Side-chain substitutions in a minibinder against a putative steroid delta-isomerase

The target is a putative steroid delta-isomerase domain protein from Bdellovibrionota.

Target sequence: MTTEQRVALVQGQLEAYNARDIEKFCSFYHADVTAYRLGQDVPFMVGMEAFRKSYGEKFKNTPDLHCTLKSRIVLNGKVLDEESVVPSGSHVVAIYDFKDGLIKDIWFVY

Starting binder sequence: SRELRREFEKEAEKFLEEAKKEGPITAESLAGVVIKALAAMKRKHPEKMLELGDIAESIFQELLEEYGFSEEEKRAGREEHLEKANIVMIP

Predicted structure:
């Protein structure tokens, strides 16, 4: 995968998130998508079914949901997005890695 | 922190009293109580989300033990807690 392809996946899911389009959002992710909290070895979310359910509920229940991209770093095949999310007030870094042309692993830095 | 945990417990007690008015307490309704408290605490302390998640799990396990549910009932409650905690904690 090229750097441009990696960024396009991450940007695409951000735009789908802000549109609250669950099917488009999930289309950027691998079927085996796995999410971690950085510093914890055990993932908190594994597989597309759990992923779709969690984000689907968030999109459905949060009509004013919006993620602002504050900064983006691309390094050694990973994409790191600093994000501010309303209405929750969350400020995090999401770290993305890739497999088979899709986003496979995510680490959230809280 | 002990202060953060006390604040969380106060929120959880509020929601537990509300749940008692709605019907019999189940392992799933206890999960709902703790998750409502987690959401409220996230709005107050979004930068402490990991600590809040750990506190939520600890309080939930204490409540499960207190109510004497079967192992099957506890499993259902833990599944509910995990699912809903993920929804609250994801960005």
């Amino acid at each position: 995968m090229t750097t441009e392809q990696r960024v396009a996946l991450v940007q695409g899911q951000l735009e789908a998130y802000n549109a609250r389009d669950i099917e488009k959002f999930c289309s950027f992710y691998h079927a085996d998508v796995t999410a971690y909290r950085l510093g914890q070895d055990v993932p908190f979310m594994v597989g597309m079914e759990a992923f779709r359910k969690s984000y689907g509920e968030k999109f459905k229940n949060t009509p004013d949901l919006h993620c602002t991209l504050k900064s983006r770093i691309v390094l050694n095949g990973k994409v790191l997005d600093e994000e501010s999310v309303v209405p929750s007030g969350s400020h995090v870094v999401a770290i993305y890695d890739f497999k088979d042309g899709l986003i496979k692993d995510i680490w959230f830095v809280y | 922190s002990r202060e953060l945990r006390r604040e969380f417990e106060k929120e959880a007690e509020k929601f537990l009293e509300e749940a008692k008015k709605e019907g019999p307490i189940t392992a799933e309704s206890l999960a709902g109580v703790v998750i409502k408290a987690l959401a409220a605490m996230k709005r107050k302390h979004p930068e402490k989300m990991l600590e809040l998640g750990d506190i939520a799990e600890s309080i939930f396990q204490e409540l499960l033990e207190e109510y004497g549910f079967s192992e099957e009932e506890k499993r259902a409650g833990r599944e509910e807690h995990l699912e809903k905690a993920n929804i609250v904690m994801i960005p």

All structures and binding outcomes described here are predicted by computation, and none is measured in an experiment.

The first trial changes N to Y at position 86 of the binder, where asparagine in helix 4 hydrogen-bonds to the backbone of target F44. The substitution is predicted to diminish binding relative to the parent, meaning the best design so far. No reliable bound arrangement emerges, possibly because the ring is too bulky.

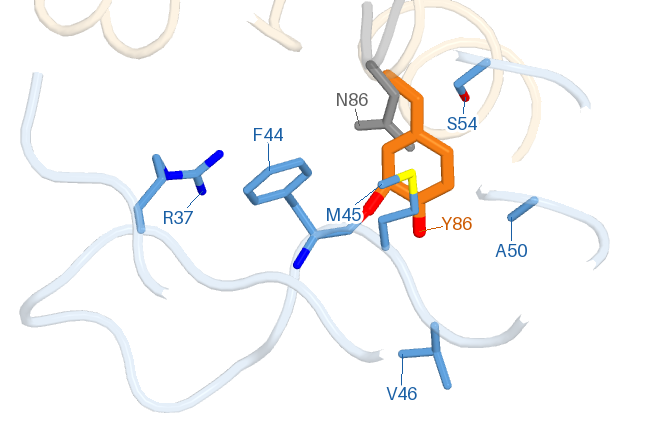
N to Y at position 86, with the old side chain gray, the new one orange and target residues, including F44 and M45, blue. Only one of the repeated predictions is pictured each time, with dashes for its possible hydrogen bonds; the text counts only contacts that most of the models share.

Trial 2 substitutes K to Q at position 42 in helix 2, where lysine rests against target S88 and lies near target K58. This is predicted to boost binding, and the variant becomes the parent. Glutamine keeps the S88 contact, probably while relieving repulsion between two positive charges. Contacts also shift at binder I90 and P91.

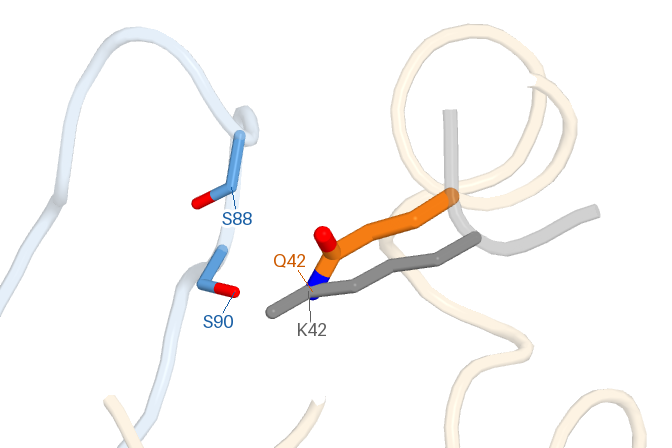
K to Q at position 42, beside target S88 and S90.

Trial 3 combines I to A at position 35, which has no lasting target contact, with I to V at position 87, which touches target S54, E57 and K58. Together they are predicted to boost binding, and both are carried forward. Valine retains those contacts and a backbone hydrogen bond to K58, while alanine stays off the target. The shifts at binder I90 and P91 reverse, but the contacts neither explain the gain nor assign it to either substitution.

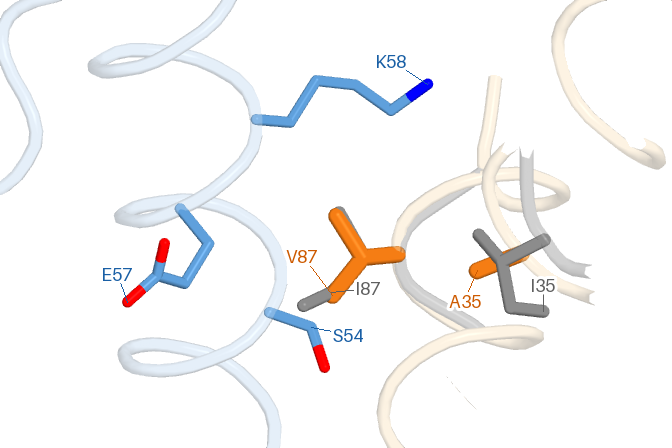
I to V at position 87 and I to A at position 35, with target S54, E57 and K58.

In trial 4, P to I at position 46 replaces a loop proline lying against target G89. Predicted binding diminishes sharply, and the binder cannot be placed with confidence. Proline restricts its own backbone and may hold the turn between helices 2 and 3 in shape.

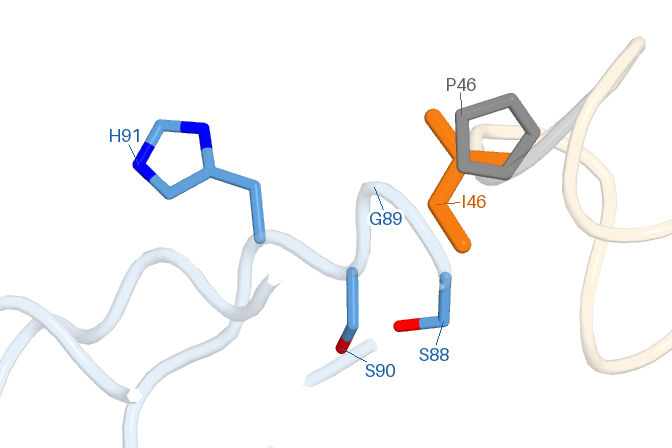
P to I at position 46, near target S88, G89 and S90.

Binder I90, in the terminal loop, nestles among target F44, S54, Y55 and K58. Trial 5, I to A at position 90, is predicted to diminish binding. Alanine keeps only the F44 contact and the backbone hydrogen bond to K58, and binder V88 loses its own bond to K58. A methyl group probably leaves this partly aromatic site underfilled.

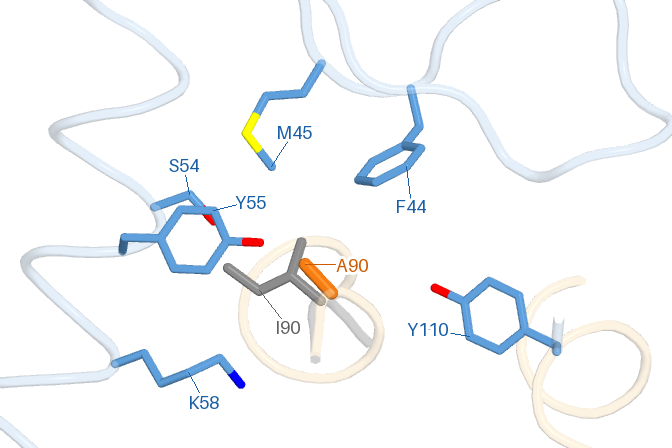
I to A at position 90, among target F44, S54, Y55 and K58.

Trial 6 returns to the proline touching target G89, with P to F at position 46. The change is predicted to diminish binding greatly. No dependable complex results, again consistent with a need for proline's compact, constrained ring.

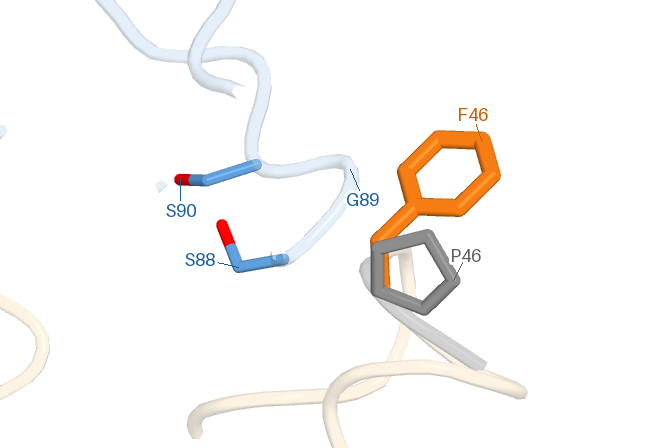
P to F at position 46, with the variant laid onto the parent's pose near target S88, G89 and S90.

Trial 7 makes the substitution N to I at position 86, replacing the hydrogen-bond partner of the target F44 backbone. It is predicted to boost binding and joins the parent. Isoleucine only grazes target F44, M45 and S54, and binder E83 loses its packing against target K53 while keeping their salt bridge. These contacts explain little, though isoleucine may better suit the helix and its partly nonpolar surroundings.

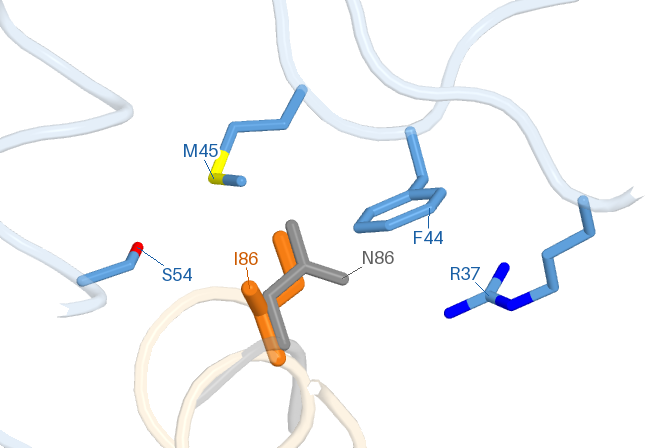
N to I at position 86, beside target F44, M45 and S54.

Trial 8 pairs Q to N at position 42, against target S88, with V to L at position 87, against target S54, E57 and K58. The pair is predicted to diminish binding markedly. Asparagine scarcely reaches S88, leucine loses S54, and binder V88 loses its backbone hydrogen bond to K58. Either the shorter amide or the altered branching could be responsible.

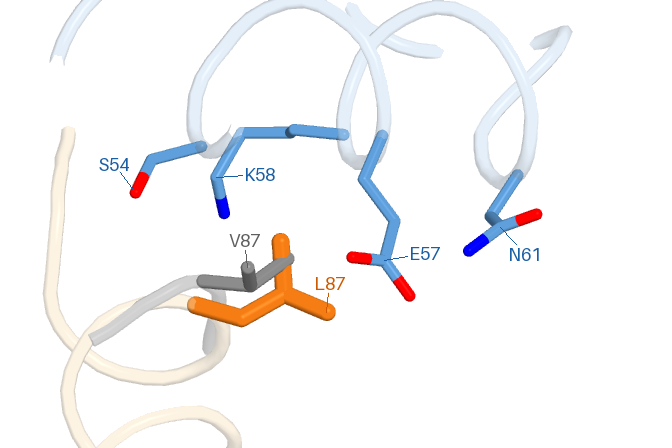
V to L at position 87, with target S54, E57 and K58.

In trial 9, I to Y at position 90 alters the residue held among target F44, S54, Y55 and K58. Binding is predicted to diminish steeply, and no convincing pose is found. Taken with the alanine variant, this suggests a site sized for a medium aliphatic side chain.

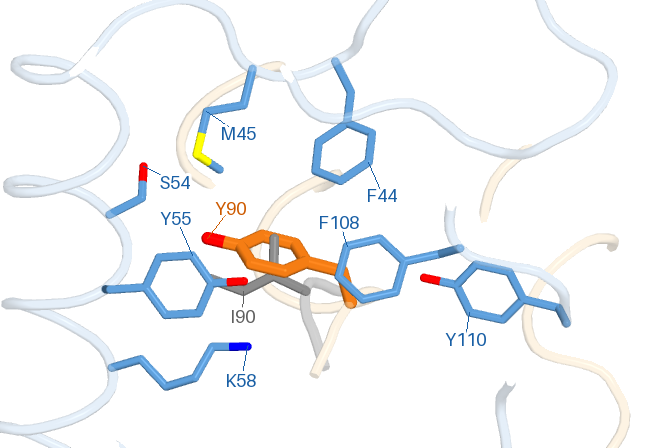
I to Y at position 90, among target F44, Y55, K58 and F108.

Trial 10 joins I to Q at position 86, only lightly engaged, with P to L at position 91, which contacts target V92 and F108 and hydrogen-bonds through its backbone to target Y17. The combination is predicted to diminish binding strongly. Glutamine bonds to target S54, while leucine trades Y17 for target Y55 and also reaches target Y110. Binder L50 and M89 lose Y110, and binder I90 loses target F44, suggesting that one or both substitutions displace the tail.

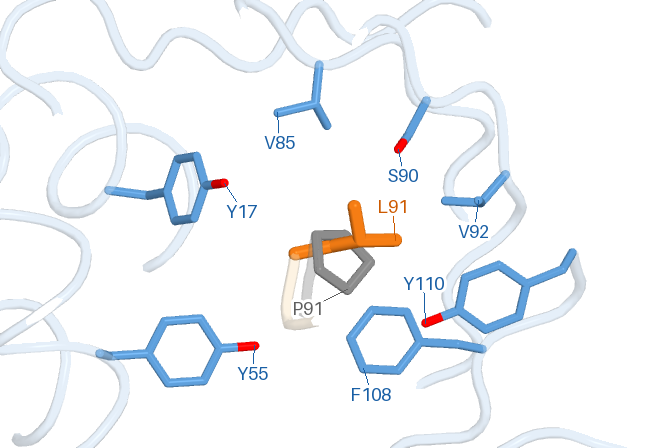
P to L at position 91, with target Y17, Y55, V92, F108 and Y110.

Trial 11 introduces V to R at position 87, where valine meets target S54, E57 and K58. This is predicted to diminish binding severely, leaving no trustworthy pose. Although arginine could in principle pair with E57, it may be too long here or be repelled by K58.

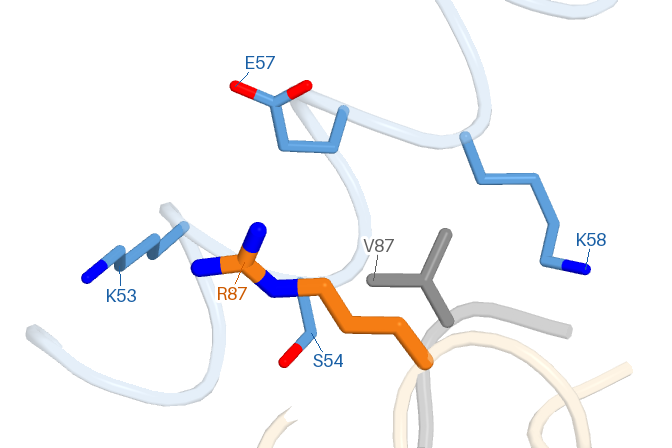
V to R at position 87, near target K53, S54, E57 and K58.

Binder I86 merely brushes target F44, M45 and S54. Changing I to F at position 86 in trial 12 is predicted to diminish binding by a wide margin. The ring packs more fully against these residues, but binder I90 loses F44, and binder L50 and M89 lose target Y110. Local bulk appears to cost contacts elsewhere, in keeping with the tyrosine result at this position.

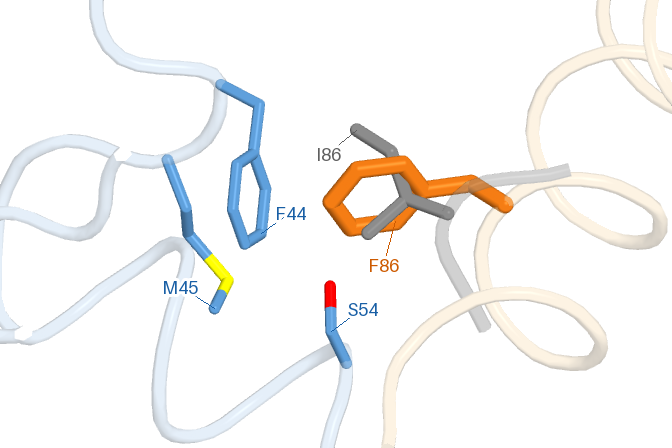
I to F at position 86, beside target F44, M45 and S54.

Trial 13 combines P to I at position 46, next to target G89, with E to H at position 83, which forms a salt bridge with target K53. Predicted binding diminishes greatly, and the binder's placement becomes uncertain. The proline substitution is already damaging alone, so the salt bridge's value remains unresolved.

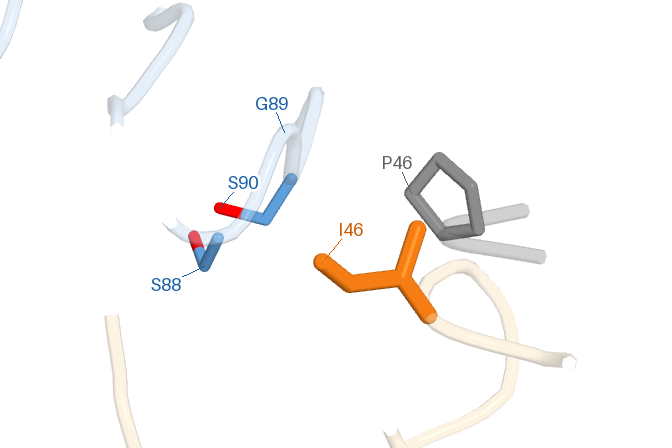
P to I at position 46, with target S88, G89 and S90.

Trial 14 makes Q to F at position 42 and L to H at position 50, which touch target S88 and Y110 respectively. These are predicted to diminish binding substantially. Both contacts persist and phenylalanine adds target S90, so the contacts do not account for the loss.

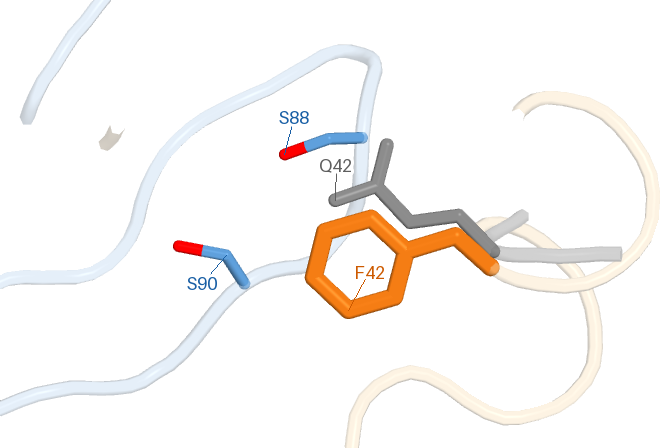
Q to F at position 42, beside target S88 and S90.

In trial 15, P to A at position 46 accompanies M to F at position 49, replacing residues that meet target G89 and Y110 respectively. Binding is predicted to diminish sharply. Neither new residue holds a steady target contact, and the hydrogen bond from binder M89 to Y110 disappears, although binder P91 now touches Y110. A loosened turn, an oversized ring or both may be the cause.

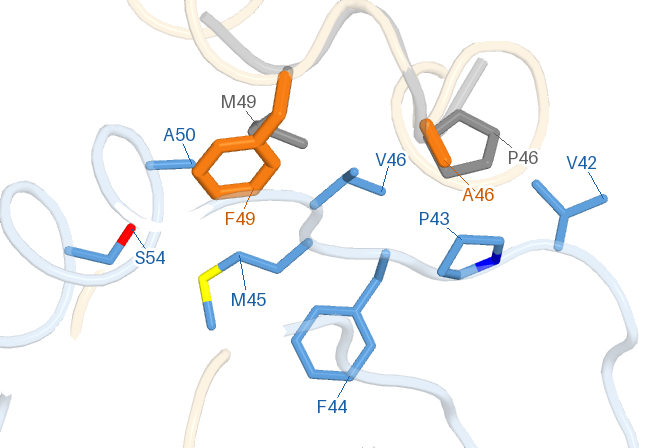
P to A at position 46 and M to F at position 49, with the old binder laid onto the new pose near target P43, F44 and M45.

Trial 16 places V to P at position 87, in the stretch of helix 4 facing target S54, E57 and K58. The substitution is predicted to diminish binding heavily and yields no reliable complex. Lacking an amide hydrogen, proline probably distorts the helix end that bonds to K58.

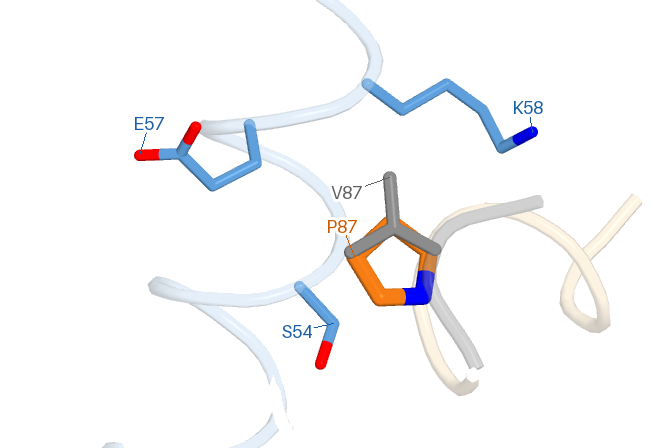
V to P at position 87, with target S54, E57 and K58.

Trial 17 alters the same valine, with the same target partners, through V to Y at position 87. This too is predicted to diminish binding greatly. Tyrosine keeps target E57 and K58 but loses S54, and binder I90 stops packing against S54 and K58. The large ring may prevent this segment from seating closely.

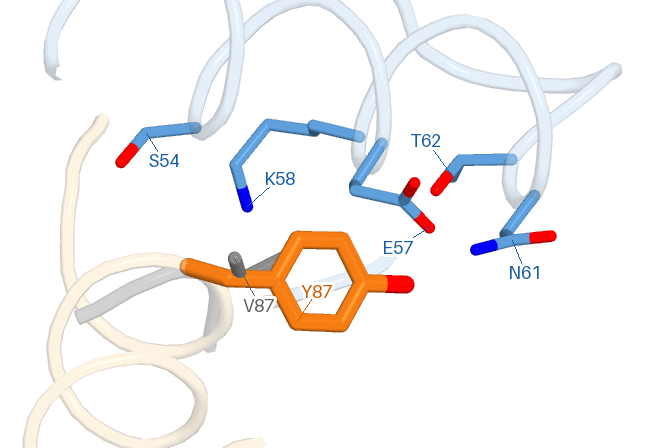
V to Y at position 87, near target S54, E57, K58 and N61.

The backbone of binder V88 hydrogen-bonds to target K58. In trial 18, V to W at position 88 is predicted to diminish binding markedly. Tryptophan only skims K58, the bond is lost, and binder Q42 leaves target S88. Binder M89 gains target R37, F44 and Y110, suggesting a shifted fit whose new contacts do not compensate.

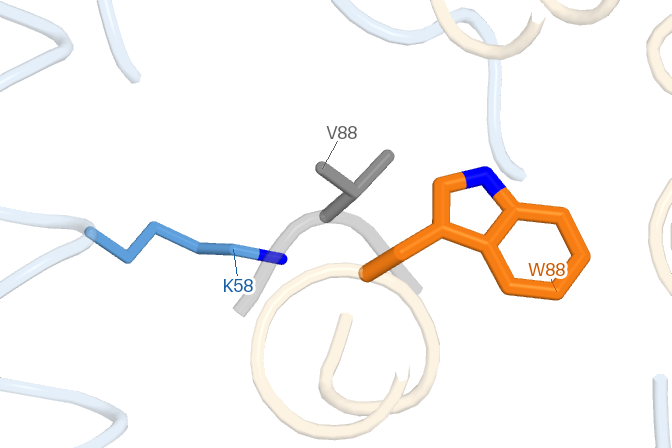
V to W at position 88, beside target K58.

Trial 19 changes M to I at position 49 in helix 3, where methionine lies against target Y110. The change is predicted to boost binding and is kept. Isoleucine preserves that contact, although binder M89 loses its backbone hydrogen bond to Y110. The contacts leave the gain unexplained, but a less flexible side chain may cost less to immobilize.

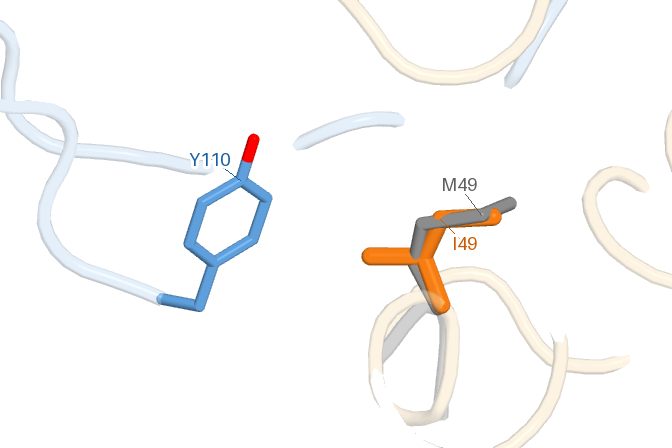
M to I at position 49, beside target Y110.

The best design overall carries I to A at position 35, K to Q at position 42, M to I at position 49, N to I at position 86 and I to V at position 87. Together these are predicted to boost binding greatly over the starting design, with a confidently modelled interface.

Final binder sequence: SRELRREFEKEAEKFLEEAKKEGPITAESLAGVVAKALAAMQRKHPEKILELGDIAESIFQELLEEYGFSEEEKRAGREEHLEKAIVVMIP

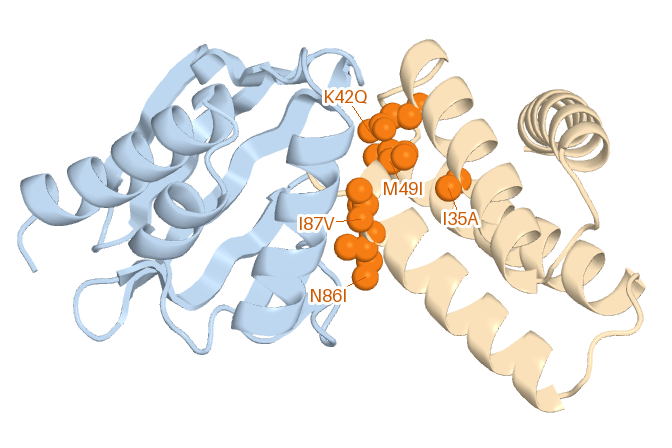
The whole final complex, with the target pale blue, the binder pale orange and side chains that differ from the start as orange spheres.

The predictions favor a binder that grips this target with two regions. In helix 4 and the tail, they favor a small branched valine at position 87 against target S54, E57 and K58, and a medium aliphatic isoleucine at position 90 against target F44 and Y55. The backbones of binder residues 87, 88 and 90 hydrogen-bond to K58, while position 86 does best with a lightly touching isoleucine. Binder P91 stays against target Y17, V92 and F108, and binder E83 pairs with target K53, though neither is varied alone.

In the second region, the predictions favor neutral glutamine over lysine at position 42 beside target S88, proline at position 46 against target G89, and aliphatic residues at positions 49 and 50 against target Y110, with weaker evidence for 50. They disfavor replacing binder P46, shrinking position 90 to alanine, putting arginine or proline at 87, and placing aromatic rings at 86, 87, 88 or 90.